Interviewer: The target is a PadR family transcriptional regulator from Candidatus Bathyarchaeota archaeon, and the binder is a 65-residue minibinder. What surface does the binder cover? These are the two starting sequences.
Target: MNLKEMTQDSKAANSGLSIDAIENRIVKEFLDIIILLELKDKGELSGYDIAVLQHKKFNFSLSPGTVYATLYAMERRGLIEGHNDTKKTVFHLTEKGGASLENLKRIAPELIDFTKCLFPV
Starting binder: MSARERRRRAILKQKKEYFERQDRQMEEFIEEAKGDPERQRRIRRMFRDFRREAEKRFEKLLEED

In silico complex, binder last:
Amino acid sequence: MNLKEMTQDSKAANSGLSIDAIENRIVKEFLDIIILLELKDKGELSGYDIAVLQHKKFNFSLSPGTVYATLYAMERRGLIEGHNDTKKTVFHLTEKGGASLENLKRIAPELIDFTKCLFPV
Amino acid sequence: MSARERRRRAILKQKKEYFERQDRQMEEFIEEAKGDPERQRRIRRMFRDFRREAEKRFEKLLEED
Repeated sequence: MNLKEMTQDSKAANSGLSIDAIENRIVKEFLDIIILLELKDKGELSGYDIAVLQHKKFNFSLSPGTVYATLYAMERRGLIEGHNDTKKTVFHLTEKGGASLENLKRIAPELIDFTKCLFPV
Repeated sequence: MSARERRRRAILKQKKEYFERQDRQMEEFIEEAKGDPERQRRIRRMFRDFRREAEKRFEKLLEED
């Protein structure tokens, strides 16, 4: 697959220049950071718990595929660890995940200033 | 056909399409996890959890209250 085969996503992006569509793109792009923050705050969460919190906080729904892909990538990076309870898989931060979040907190002011450069207002 | 019947048909169609899409996504992730049974079990469990909650949402939409 190449960039041309992603034209359907480009069409959605063109029709999706509304504030809602752009916010959705931002949340999906930074979902790993958002999950780190939620796990720091809550301790342990299932994939469904994460989707519920995202819906409440950002007013949009994540598919199971998006949640799984993000959690799997985060596990492979060593940022989170999953385990099974009786009914569902829950995740918690690893030591590396916690350290990564502390680093993100330290650089967050610079990131905020950078985003202001994207929108010259 | 009444407005109520049209709405009900639309919801049932959305439900069918939603679960068909979820099933395809799950199968893709299961295939990517070929050779890793524990990861496959986690995938199936997470999709099951989402399915259970989506069923509740569609049931609520089909009620008149």

Designer: It covers a mostly helical face of the target. At the center are Gly47, Tyr48, Ala51, Pro64, Gly65, Val67, Tyr68 and Tyr72, a greasy, aromatic patch. Around it lie Leu3 and Met6 on one side, and charged or polar residues such as Glu75, Asn84, Lys87 and Lys88 on the other. The binder lays two helices across this face. Its Phe29, Ile43, Met46, Phe47 and Phe50 meet the greasy center, while its Arg42 pairs with the target's Glu75. Both the structures and the verdicts on each variant are computer predictions, and no experiment stands behind them.

Interviewer: Start with helix 1 of the binder. What does the mutation Gln25 to Phe do?

Designer: It is predicted to diminish binding, so the starting design remains the current lead. Gln25 makes only slight contact with the target's Ser63 and Gly65, and the model gives no dependable placement for Phe25. A likely reason is polarity: a large greasy ring replaces a polar side chain beside a serine.

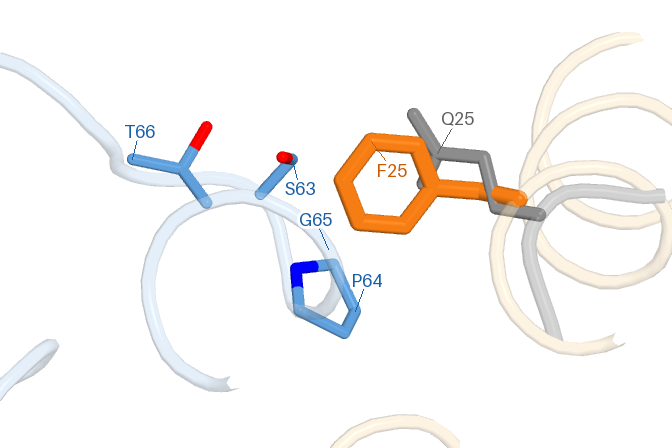
Gln25 to Phe laid onto the earlier design's pose, with the old side chain gray, the new one orange and the target's Ser63, Pro64, Gly65 and Thr66 blue. Each close-up shows one of several predicted models, with close polar atoms joined by dashes; the discussion ignores those that don't recur across predictions.

Interviewer: Further along that helix, what about Phe29 to Leu?

Designer: The modelled interface neither improves nor deteriorates noticeably, and the current lead stays. Phe29 rests against the target's Gly65, Tyr68 and Ala69, whereas Leu29 keeps only Tyr68. Leucine is smaller but still greasy, which may be why the lost contacts cost so little.

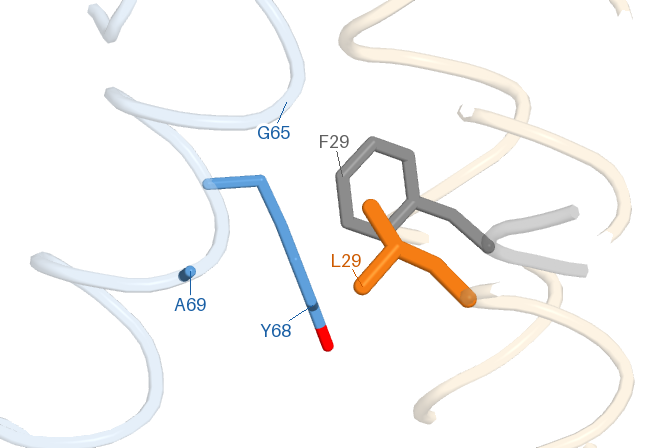
Phe29 to Leu beside the target's Gly65, Tyr68 and Ala69.

Interviewer: The next variant combines Phe29 to Glu with two helix 2 mutations, Arg45 to Asn and Phe47 to Val. How does it fare?

Designer: It is predicted to bind worse than the current lead, which is kept. In the lead, Phe29 covers Gly65, Tyr68 and Ala69 of the target, Arg45 hydrogen-bonds to Asn84, and Phe47 sits against Pro64 and Gly65. None of the three replacements has a trustworthy modelled position. Putting a charge where Phe29 meets greasy residues looks unfavorable, but the three effects can't be separated.

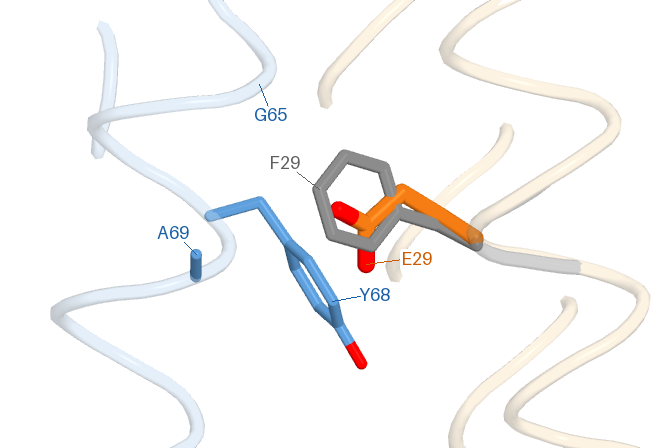
Phe29 to Glu laid onto the earlier design's pose, near the target's Gly65, Tyr68 and Ala69.

Interviewer: Now Arg45 to Val alone, in helix 2.

Designer: This mutation is predicted to boost binding, and the variant becomes the current lead. Arg45 gives up its hydrogen bond to the target's Asn84, and Val45 touches Lys88 instead. Elsewhere, the binder's Arg41 now hydrogen-bonds to Asn84, and its Gln25 settles against Gly65. Perhaps the swap costs little because another arginine takes over the polar link.

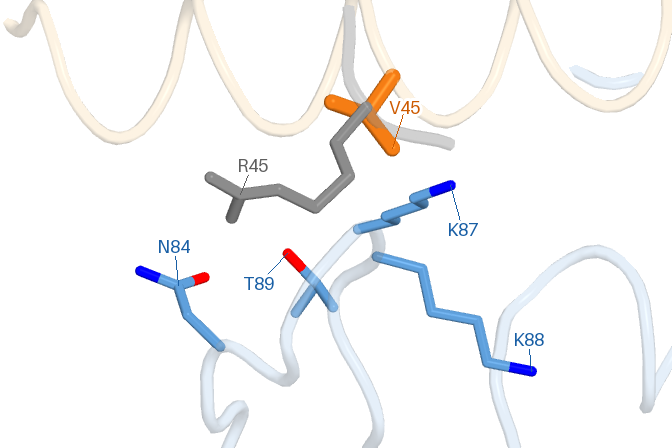
Arg45 to Val, with the target's Asn84, Lys87, Lys88 and Thr89.

Interviewer: With Val45 in place, what happens on changing Ile43 to Trp in the same helix?

Designer: It is computed to be strongly unfavorable, and the current lead is unchanged. Ile43 lies against the target's Tyr68, but the model can't place Trp43 with any certainty. Size is the probable problem: tryptophan is much bulkier than isoleucine, and the space may not admit it.

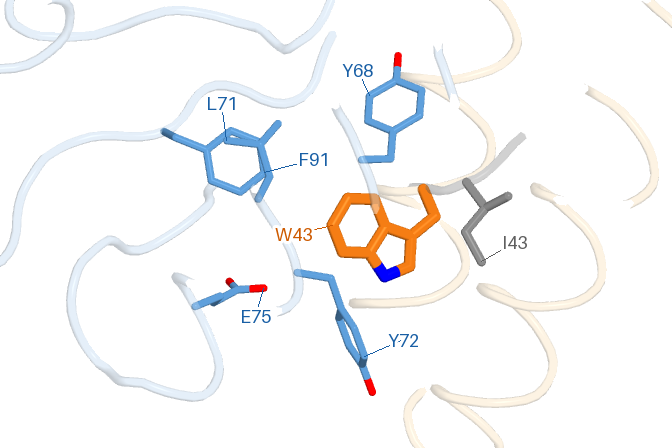
Ile43 to Trp, near the target's Tyr68, Leu71, Tyr72, Glu75 and Phe91.

Interviewer: And Phe47 to Arg, also in helix 2?

Designer: Affinity is expected to fall sharply, so this variant is set aside. Phe47 covers the target's Pro64 and Gly65, and no reliable contacts can be read for Arg47. A charged side chain is probably a poor substitute for a greasy ring against proline.

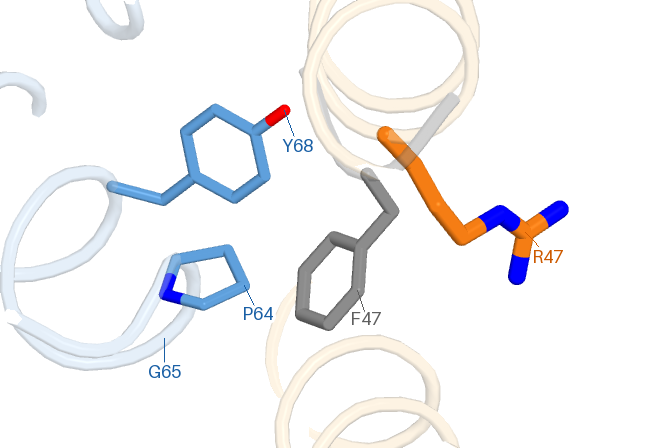
Phe47 to Arg, with the target's Pro64, Gly65 and Tyr68.

Interviewer: Toward the end of helix 2, Arg57 lies by the target's Met1 and Met6. What does Arg57 to Phe do?

Designer: The modelled interface deteriorates, and the current lead holds. Phe57 has no well-defined pose. The contacts don't explain the loss, since a greasy ring could in principle suit two methionines.

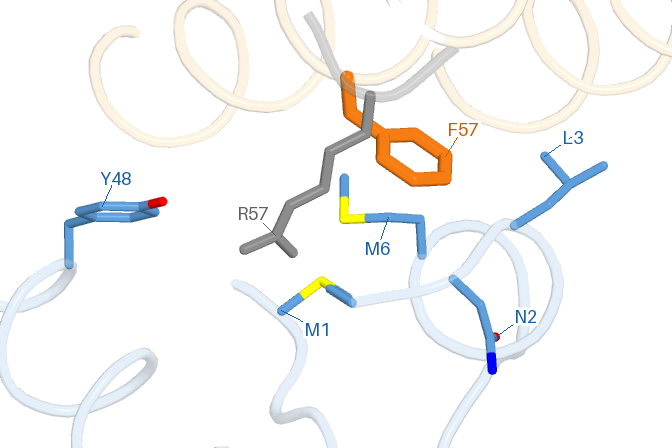
Arg57 to Phe, near the target's Met1, Asn2, Leu3, Met6 and Tyr48.

Interviewer: Its neighbor next, Phe58 to Asn.

Designer: Predicted binding is about the same, so the current lead is kept. Phe58 touches the target's Leu3 and Met6, while Asn58 holds no lasting contact. The binder's Gln25, Val45 and Leu61 also lose contacts, with Gly65, Lys88 and Leu3 respectively. On contacts alone a penalty would be expected, and why none appears is unclear.

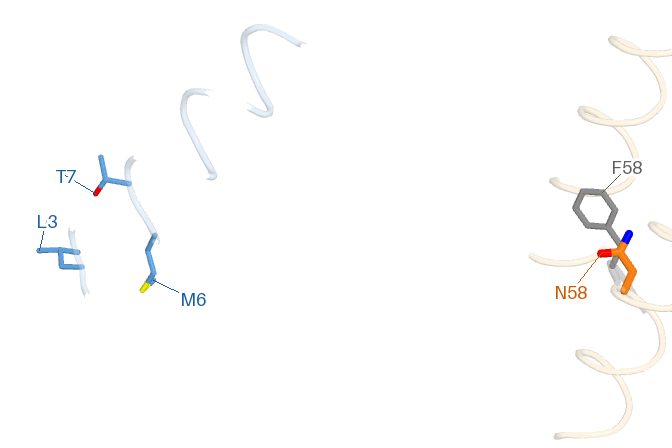
Phe58 to Asn, with the target's Leu3, Met6 and Thr7.

Interviewer: Another triple: Gln25 to Leu in helix 1, with Phe47 to Tyr and Arg48 to Lys in helix 2.

Designer: Together they are expected to reduce affinity greatly, and the current lead stands. Before the change, Gln25 touches the target's Gly65, Phe47 covers Pro64 and Gly65, and Arg48 hydrogen-bonds to the backbone of Lys87. Afterward, none of the three new side chains is placed with confidence. Leu25 again swaps a polar group for a greasy one, which may contribute, but the blame can't be divided.

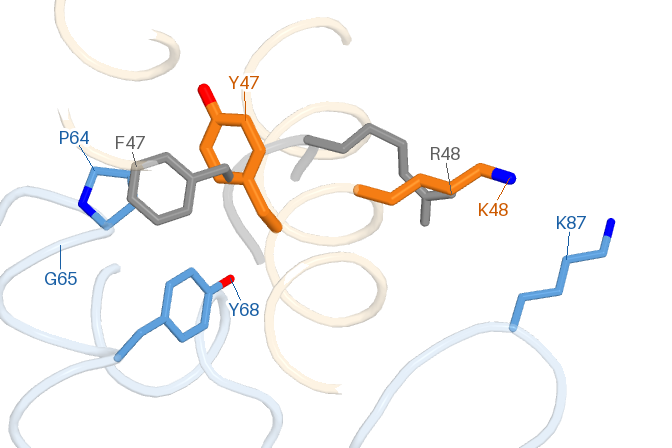
Phe47 to Tyr and Arg48 to Lys, near the target's Pro64, Gly65, Tyr68 and Lys87.

Interviewer: What of Arg41 to Pro, Arg42 to Lys and Val45 to Leu, all in helix 2?

Designer: That combination is predicted to bind worse, so nothing carries forward. Arg41 loses its hydrogen bond to the target's Asn84, Lys42 is left with only a faint contact to Glu75 in place of a salt bridge, and Leu45 no longer holds Lys88. Met46 also loses contact with Val67 and Tyr68. Proline tends to disturb helices, a possible factor, though the variant doesn't isolate it.

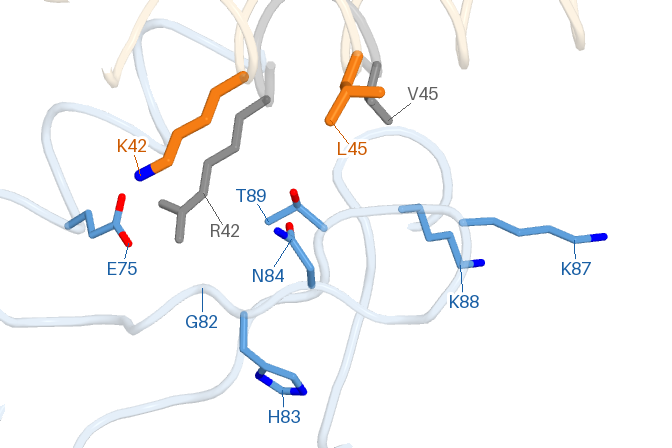
Arg42 to Lys and Val45 to Leu, with the target's Glu75, Gly82, His83, Asn84, Lys87, Lys88 and Thr89.

Interviewer: Next, Gln25 to Glu in helix 1, together with Arg39 to Gln and Met46 to Phe in helix 2.

Designer: The modelled interface improves by a large margin, and this variant becomes the current lead. Glu25 hydrogen-bonds to the target's Ser63 and to the backbone of Gly65, where Gln25 only touches Gly65. Gln39 gives up hydrogen bonds to Tyr68 and Tyr72 but still rests on Tyr72. Phe46 keeps Gly47, Val67 and Tyr68, gains Pro64 and Leu71, and loses Phe91. An aromatic ring plausibly suits that greasy pocket, but the credit belongs to the three mutations jointly.

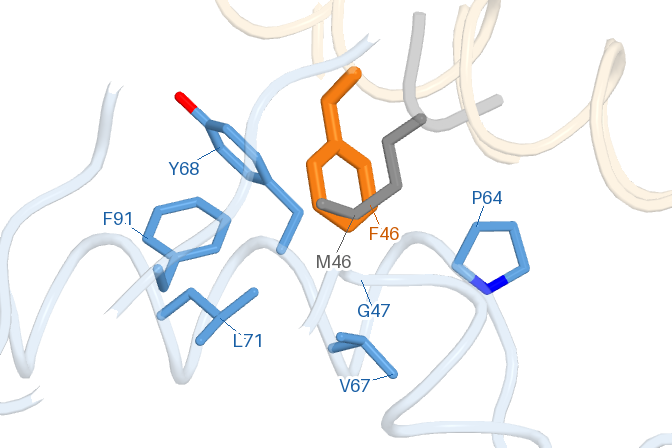
Met46 to Phe, with the target's Gly47, Pro64, Val67, Tyr68, Leu71 and Phe91.

Interviewer: Building on that lead, what does Ala54 to Gln in helix 2 do?

Designer: It is predicted to bind better, and it is carried forward as the current lead. Both Ala54 and Gln54 touch the target's Tyr48, so the gain may come from the longer side chain covering more of it. Elsewhere, the binder's Tyr18 gains a hydrogen bond to Asp9 and Gln39 one to Tyr68, while Glu53 loses a salt bridge with Lys88.

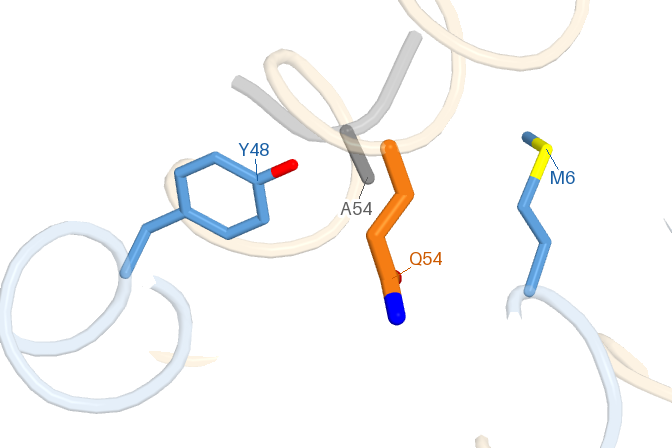
Ala54 to Gln, with the target's Met6 and Tyr48.

Interviewer: Then Phe29 to Ser in helix 1, with Gln39 to Met and Asp49 to Tyr in helix 2?

Designer: Computed to be highly unfavorable, this variant leaves the current lead in place. Ser29 loses the target's Gly65, Tyr68 and Ala69. Met39 keeps Tyr72 but not the hydrogen bond to Tyr68. Tyr49 keeps Lys88 and adds Tyr48, yet the binder's Arg52 loses its hydrogen bond to the backbone of Lys87. Serine is probably too small and polar to replace Phe29, though the other two mutations may share the cost.

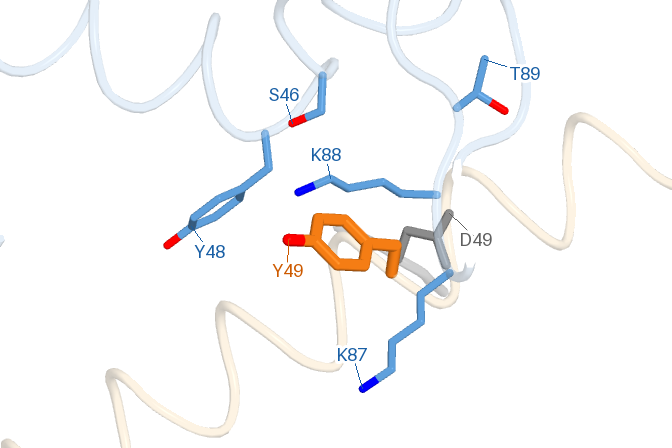
Asp49 to Tyr, with the target's Ser46, Tyr48, Lys87, Lys88 and Thr89.

Interviewer: What about Pro37 to Glu, near the start of helix 2?

Designer: No real change in affinity is expected, and the current lead stays. Neither Pro37 nor Glu37 keeps a steady contact with the target, which probably explains the neutral result.

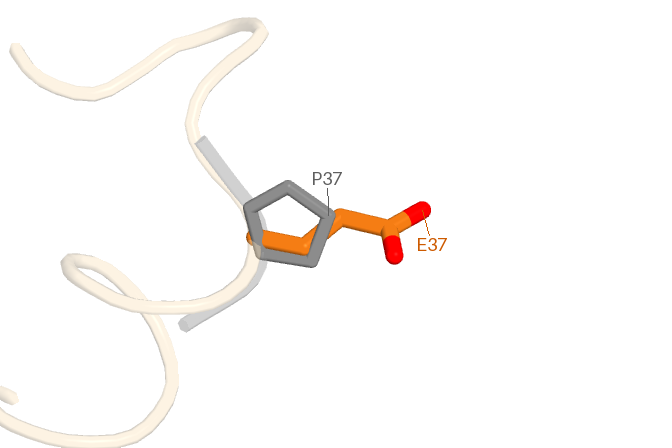
Pro37 to Glu, with no target residue close enough to be drawn.

Interviewer: Back in helix 1, Gln22 to Ser.

Designer: This mutation is predicted to diminish binding, so Gln22 is retained. Gln22 lies against the target's Pro64, which the shorter Ser22 hardly reaches; that lost reach is the likely reason. Tyr18 also shifts to Pro64, giving up Thr7 and its hydrogen bond to Asp9.

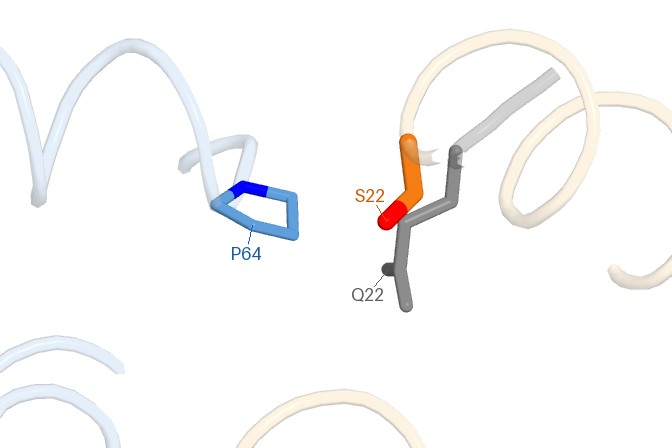
Gln22 to Ser beside the target's Pro64.

Interviewer: And Arg42 to Met, Glu53 to Ala and Gln54 to Ser, together in helix 2?

Designer: Affinity is expected to drop, and the current lead survives. Met42 loses the salt bridge with the target's Glu75 and only grazes Tyr68 and Tyr72. Ala53 still touches Tyr48, but Ser54 has little hold on it. Losing a charge opposite Glu75 probably hurts, though the three mutations aren't tested apart here.

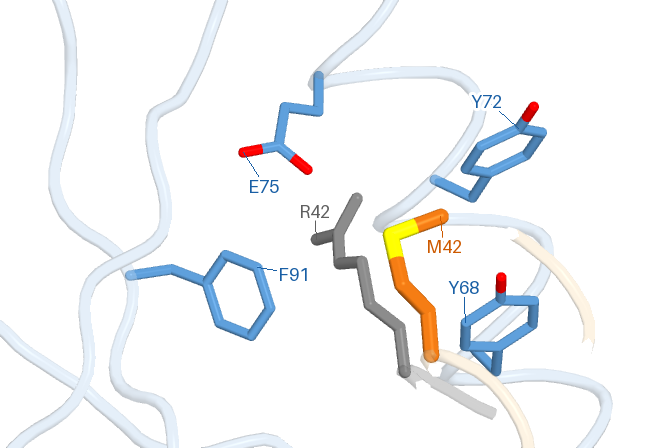
Arg42 to Met, with the target's Tyr68, Tyr72, Glu75 and Phe91.

Interviewer: Which design comes out best overall?

Designer: The one carrying Gln25 to Glu, Arg39 to Gln, Arg45 to Val, Met46 to Phe and Ala54 to Gln. It is predicted to bind far better than the starting design.
Best design: MSARERRRRAILKQKKEYFERQDREMEEFIEEAKGDPEQQRRIRVFFRDFRREQEKRFEKLLEED

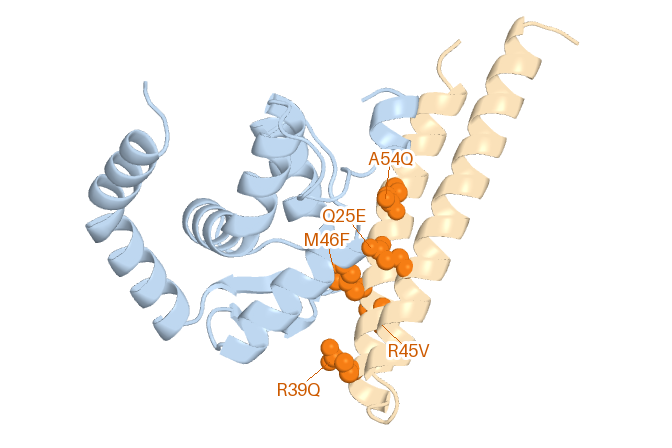
The whole final complex, with the target pale blue, the binder pale orange and the side chains that differ from the start shown as orange spheres.

Interviewer: So what does this target want from a binder?

Designer: The predictions favor a greasy core with polar contacts around it. Against Pro64, Gly65 and Tyr68 of the target, binder positions 29 and 47 appear to need greasy side chains: Leu29 is tolerated, while Arg47 is heavily penalized. Position 43 suits isoleucine, not bulky tryptophan. Phe46 looks well matched to its pocket, though it was only tested alongside other mutations.

At the rim, position 25 seems to want a polar side chain near Ser63, with glutamate promising but not isolated. Position 22 favors glutamine's reach to Pro64, and position 54 favors glutamine over alanine against Tyr48. Keeping Arg42 opposite Glu75 is sensible, though its loss was only seen in combinations. Valine does better than arginine at position 45. Arg57 is best left alone, for reasons the contacts don't show.

Positions 37 and 58 look more forgiving, even though Phe58 touches the target. The main things to avoid are charge in the greasy center, excess bulk at position 43 and greasy side chains at position 25.